# Minibinder variants against an ASCH domain protein

The binder covers a surface made of helices, strands and loops on its target, an ASC-1 homology (ASCH) domain-containing protein from Actinomycetes. One target helix presents acidic side chains followed by a largely nonpolar patch, with tyrosines, arginines and lysines nearby. All structures and outcomes here are computed, and no affinity has been measured.

Target sequence: MREMRLSRPYFELVADGRKTVEVRVLSPKVRGLAAGDLIRFVCGQDQVLTRVVRVARHADFEELLDAEGVERVNPDAARDEQLDAVRHIYPPEKEALGVLAIEIERVRP

Starting binder sequence: SRNSGGITDEERDRIRRLVASFIYAIYSFASQDDNEEAAARAKAAGEETVRSGLRLAPGDPDLEAMLREVLAQ

In silico complex, binder last:
Amino acid sequence: MREMRLSRPYFELVADGRKTVEVRVLSPKVRGLAAGDLIRFVCGQDQVLTRVVRVARHADFEELLDAEGVERVNPDAARDEQLDAVRHIYPPEKEALGVLAIEIERVRP
Amino acid sequence: SRNSGGITDEERDRIRRLVASFIYAIYSFASQDDNEEAAARAKAAGEETVRSGLRLAPGDPDLEAMLREVLAQ
């Protein structure tokens, strides 16, 4: 089981079911991630357990957002705001290795 | 308390959304993937975003709180 920390606004989007797609670059940390795997999102003392429904590879973040839907990744941020954030994090050569869309659903108590 | 009319509520809200995106990126993409350079870039971008707002609205308590949040990353 993987654990991921989120800031409060993004944690609430997952906990409310409004964010159903998480975004990652390909890396050893996400190697072998597959449908059925569990991800626990944490914010302070709060947590929400999710199950991976689908993992899809895309050529870059633009293709990912167009294919998956900007609203599923973050309904409160525009496409250009989301792209700007990831491009400050990852240089083009990392993005060129490929990116993952990780579709999640909340696990009921 | 403040004599500056420097930014609107809408501009402040945009800064808040950008800061939230950079903090999310630090936690979700950079730090958990052991990419210290990417985390530092996201932190620096968040800091500059808030400081640009503070140049227009010195002492704005919401912007100062956002700066503290970014610097704590």

The 73-residue binder docks mainly through its first helix. Binder F22 and A25 rest on target A85, H88 and I89, while binder Y24 and Y27 lie near target L6. Each variant is compared with the parent sequence, the best design up to that point. Swaps always refer to binder positions.

## 1. D33→W

D33, in the loop between the binder's first two helices, grazes target S27, K29 and Y90. Tryptophan here is disfavored by the calculation, and the parent sequence stays. No reliable pose emerges, so it is only an inference that the bulky ring suits this polar edge less well than a small acid.

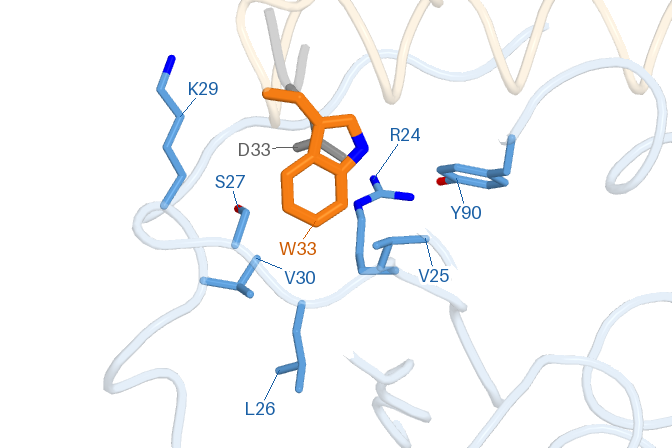
D33→W is shown near target S27, K29 and Y90, with the old side chain gray, the new one orange and target residues blue. The close-ups each come from a single predicted structure, whose polar contacts are dashed; the text goes by what most predictions agree on, which may be fewer bonds.

## 2. Y24→F + Q32→F

Y24 in helix 1 lies against target L6, Y10 and E22 and hydrogen-bonds to E22, while loop residue Q32 touches target M4. With phenylalanine at both positions, predicted affinity is lower, and neither swap is kept. The binder cannot be placed with confidence. Both swaps remove hydrogen-bonding groups, and either could be responsible.

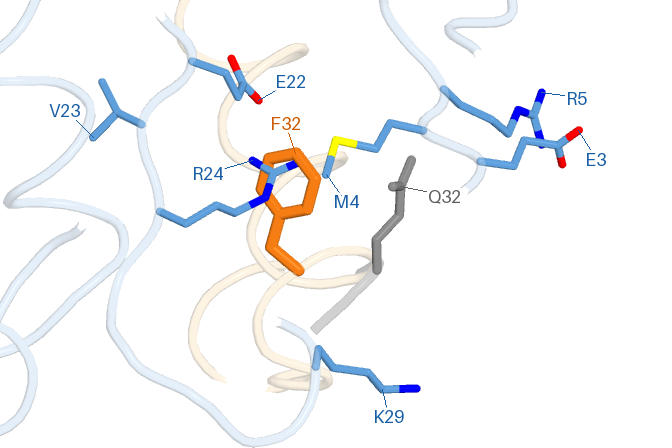
Q32→F is shown near target M4, R24 and K29, with the variant laid onto the parent's pose.

## 3. A38→V

A38 in helix 2 makes only glancing contact with target I89. The calculation disfavors valine, so alanine remains. There is no dependable pose to inspect, but a β-branched side chain generally suits a helix less well and may also crowd its neighbors.

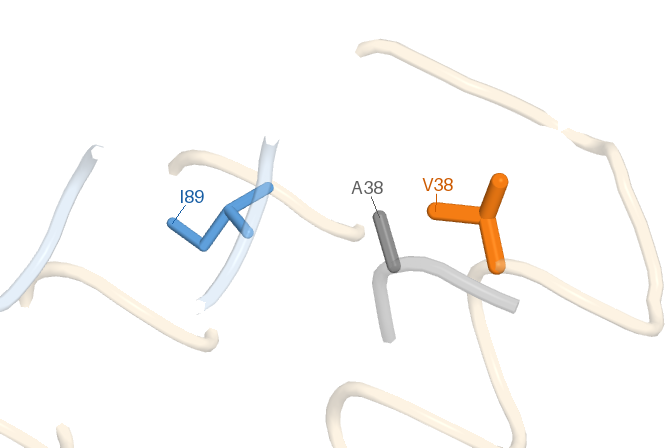
A38→V is shown beside target I89, with the variant laid onto the parent's pose.

## 4. Y24→W

This swap enlarges the ring that sits against target L6 and Y10 and removes the hydroxyl bonded to target E22. Predicted affinity falls, leaving the parent sequence in place. The docking is uncertain. Tryptophan may be too large for the site or unable to supply a suitably placed polar group.

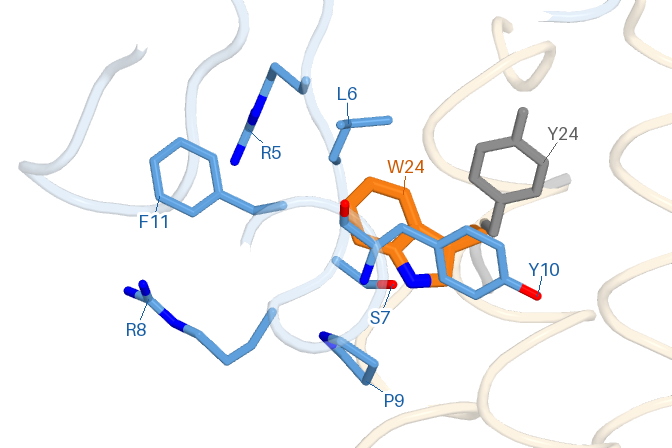
Y24→W is shown near target L6, S7 and Y10, with the variant laid onto the parent's pose.

## 5. A25→K + A42→G

Both alanines face target I89, with A25 resting on it from helix 1 and A42 just reaching it from helix 2. The pair is disfavored by the calculation and dropped. No clear binding mode results. Lysine may force a charge into a tight nonpolar contact, and glycine may loosen helix 2, but the effects cannot be separated.

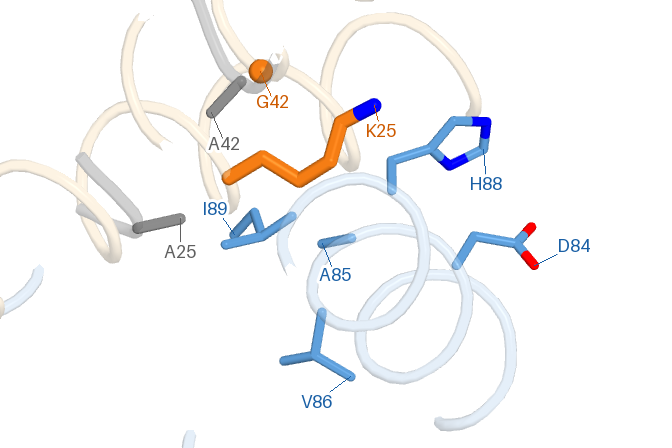
A25→K + A42→G is shown near target A85, H88 and I89.

## 6. Y24→N + N35→D

Y24 contacts target L6, Y10 and E22, and loop residue N35 brushes target K94. Predicted affinity is higher with the two swaps, and this variant becomes the parent sequence.

Binder N24 still touches target L6 and Y10, but trades the E22 bond for hydrogen bonds to the backbone and side chain of target S7. Binder D35 forms a salt bridge with target K94. These polar pairings plausibly outweigh the contacts that binder S28 and F29 lose with target R24, though neither swap can be credited alone.

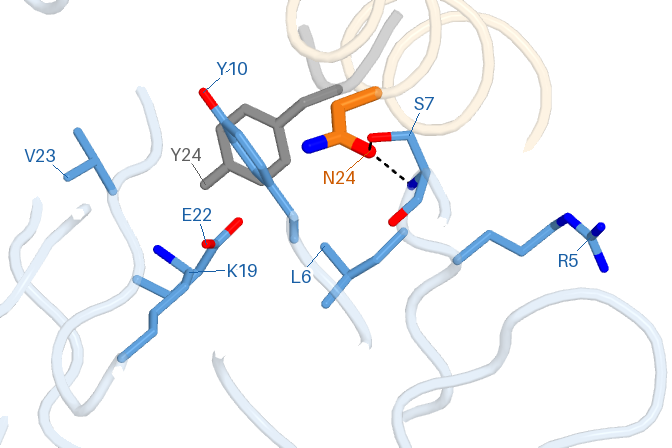
Y24→N is shown with target L6, S7, Y10 and E22.

## 7. Y27→E

Y27 in helix 1 lies across target R5 and L6. The calculation favors glutamate, which is carried forward.

E27 sits against target S7. Farther along the helix, binder R14 gains a salt bridge with target D80, and binder R14 and L18 both meet target E81, while binder A20 loses its contacts. The benefit may come from the helix settling toward the acidic patch, and from placing a negative charge near target R5.

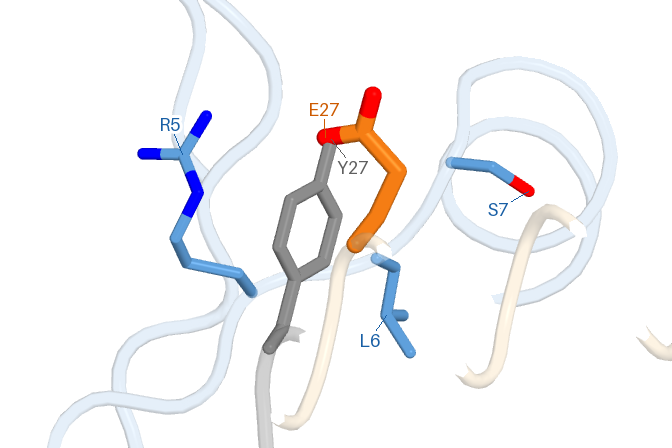
Y27→E is shown with target R5, L6 and S7.

## 8. S28→W

S28 in helix 1 hydrogen-bonds to the backbone of target R5. Predicted affinity is much lower with tryptophan, so serine stays. The ring reaches target R24 and V30, but the backbone bond disappears, as do contacts from binder R14, L18 and F22 to target D80, E81 and A85, respectively. The added bulk probably levers the helix out of position.

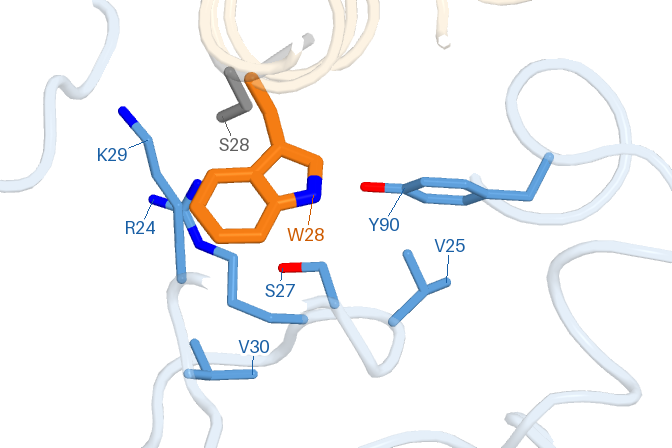
S28→W is shown near target R24 and V30, with the old binder laid onto the new pose.

## 9. F22→V

F22 in helix 1 spans target A85, H88 and I89. Valine is strongly disfavored by the calculation and is not kept. It reaches only I89, and binder R14 also loses its salt bridges to target D80 and D84. A broad ring seems necessary to cover this patch and steady the neighboring contacts.

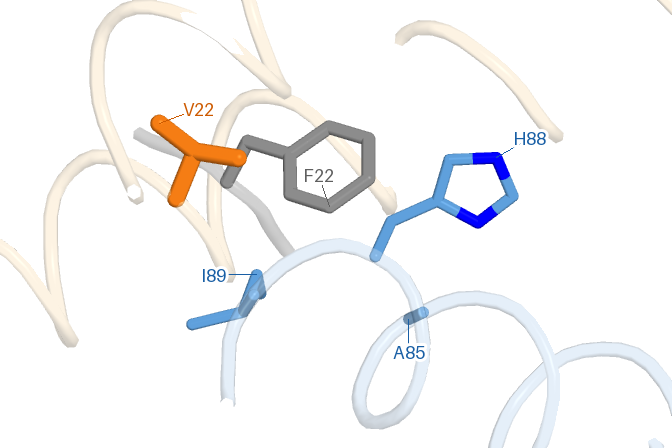
F22→V is shown against target A85, H88 and I89.

## 10. S28→E

Here a longer, charged side chain replaces the serine bonded to the backbone of target R5. Predicted affinity drops sharply, and the parent sequence stands. E28 hydrogen-bonds to target Y90 instead, while binder L18, F29 and R41 lose contacts with target E81, R24 and I89, respectively. Together with the tryptophan result, this suggests that position 28 needs a small residue.

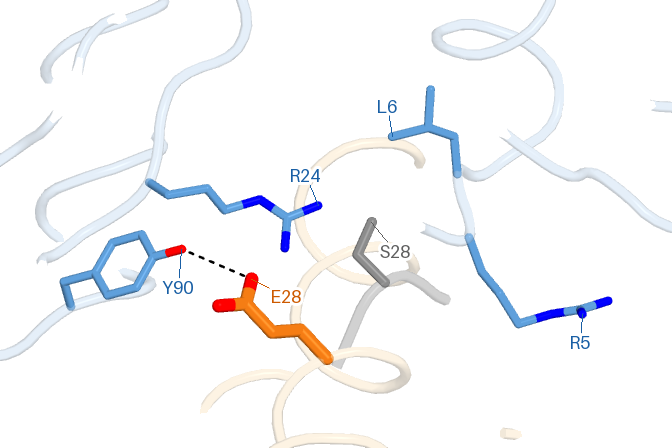
S28→E is shown with target R5, R24 and Y90.

## 11. L18→K

L18 in helix 1 leans on target E81 and D84. The calculation strongly disfavors lysine, and leucine is retained. K18 does form a salt bridge with target D84, but binder R14 loses its bridges to target D80, E81 and D84. The added positive charge likely competes with an arginine that already serves this patch.

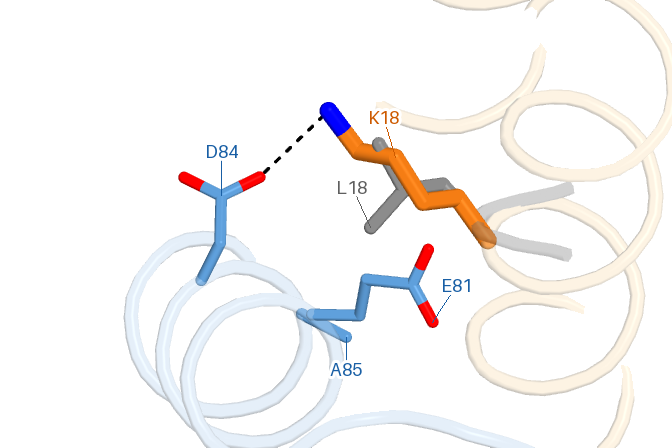
L18→K is shown with target E81, D84 and A85.

## 12. S4→A

S4 lies in the binder's N-terminal loop and has no persistent contact with the target. Alanine gives a far lower predicted affinity and is discarded. The pose shifts, separating binder F29 from target R24 and breaking the hydrogen bond from binder R41 to the backbone of target H88. The contacts do not explain why so remote a swap has this effect.

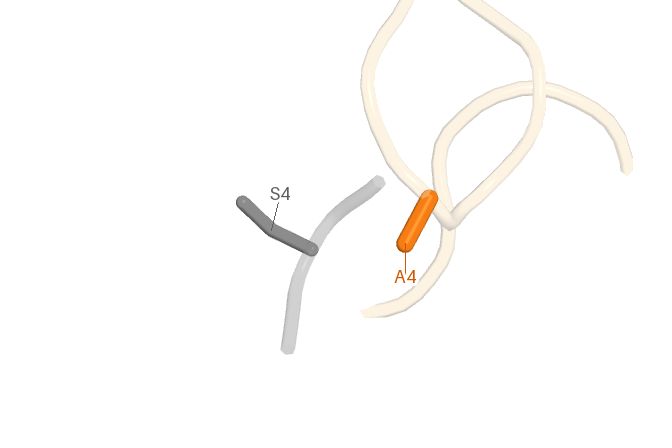
S4→A is shown with the old binder laid onto the new pose and no target residue close enough to draw.

## 13. S21→I

S21 in helix 1 hydrogen-bonds to target Y10. Isoleucine is favored by the calculation and joins the parent sequence. I21 rests on target A85, beside the patch covered by binder F22. The wider nonpolar contact apparently more than repays the lost hydrogen bond and a lost salt bridge between binder R14 and target D84.

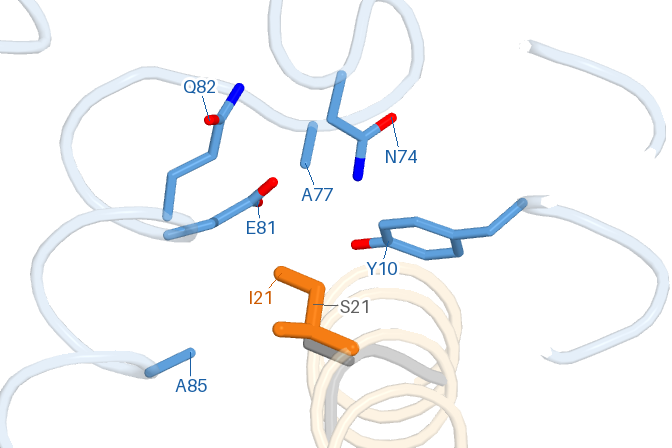
S21→I is shown with target Y10, Q82 and A85.

## 14. N24→V

N24 sits against target S7 and Y10 and hydrogen-bonds to both the backbone and side chain of S7. With valine, predicted affinity is far lower, so asparagine stays. The variant has no trustworthy pose. Valine is similar in size but its side chain cannot hydrogen-bond, which points to the amide as important, although β-branching may add to the cost.

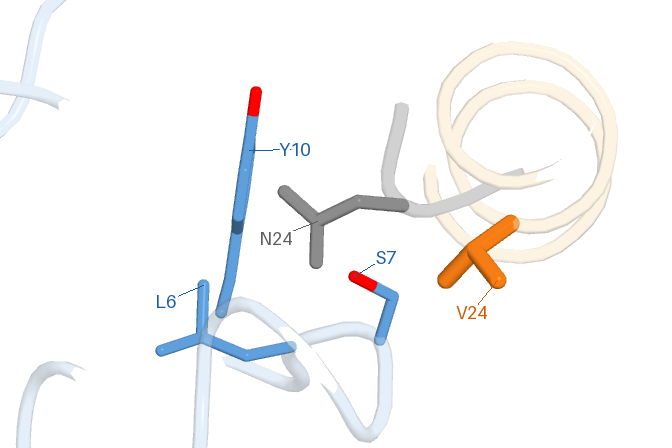
N24→V is shown with target L6, S7 and Y10.

## 15. D34→R

This swap reverses the charge of a loop residue that lightly touches target K29. The variant is disfavored by the calculation, and D34 remains. R34 finds no lasting partner, although new contacts appear nearby, including a salt bridge from binder D33 to target R24. Repulsion from target K29 may outweigh those gains.

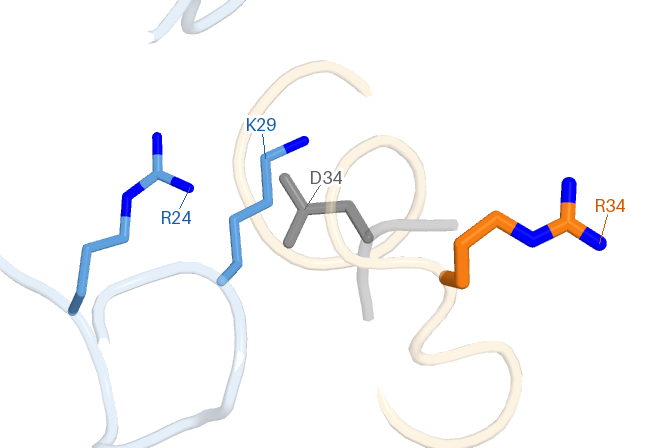
D34→R is shown near target R24 and K29.

## 16. F29→N

F29, near the end of helix 1, lies against target R24 and Y90. Predicted affinity rises with asparagine, and the swap is kept.

N29 only skims target Y90, and binder S28 loses its bond to the backbone of target R5. Elsewhere, binder I21 gains contact with target Q82, and the salt bridge from binder D35 to target K94 forms again. Local contacts do not explain the gain, but removing the ring may let the rest of the interface settle better.

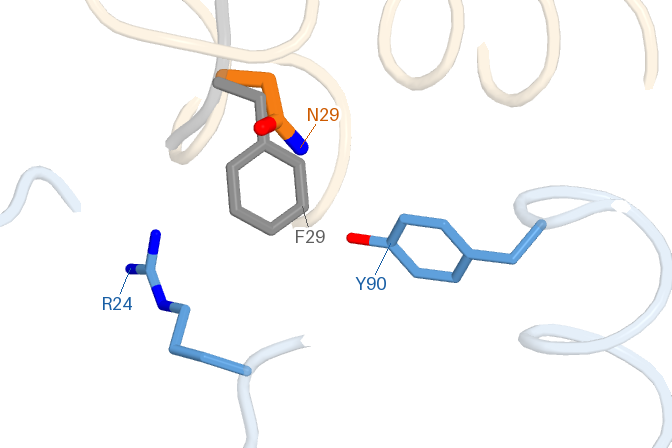
F29→N is shown with target R24 and Y90.

## What this target wants from a binder

The best design overall is variant 16, carrying S21→I + Y24→N + Y27→E + F29→N + N35→D. Its predicted affinity is far higher than that of the starting binder, and its interface is modelled with confidence.

Final binder sequence: SRNSGGITDEERDRIRRLVAIFINAIESNASQDDDEEAAARAKAAGEETVRSGLRLAPGDPDLEAMLREVLAQ

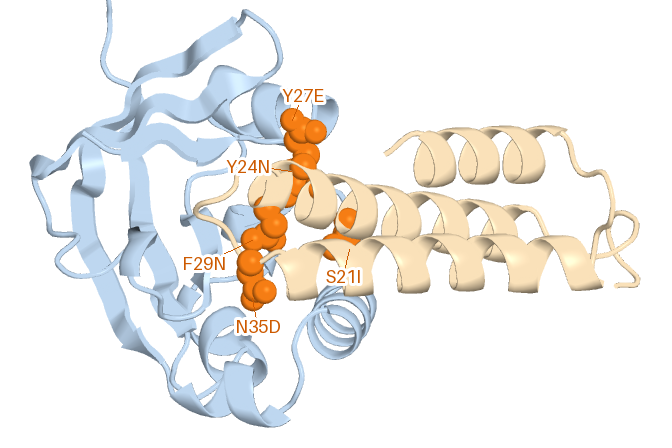
The final complex is shown with the target pale blue, the binder pale orange and side chains that differ from the start as orange spheres.

The predictions favor a nonpolar center over target A85, H88 and I89, with isoleucine at binder position 21 and a broad aromatic ring at 22. Binder A25, R41 and A45 also cover this patch, though none is tested alone, and binder A38 rests on target Y90.

Around that center, they favor well-placed polar groups. The amide of binder N24 hydrogen-bonds to target S7. Binder R14 and R17 pair with the acidic patch at target D80 and E81, with an uncharged leucine beside them at 18. Acids at binder positions 27, 34 and 35 form salt bridges with target R5, K29 and K94, respectively. Position 28 does best as a small serine, even though its bond to target R5 is absent from the final model, and position 29 does better with asparagine than phenylalanine.

The calculation argues against long or bulky side chains at binder position 28, valine at 22, 24 or 38, tryptophan at 24 or 33, and positive charge at 18 or 34. It also favors keeping binder S4, for reasons that remain unclear. Several disfavored swaps make a new contact while disrupting others, so each is best judged across the whole predicted interface.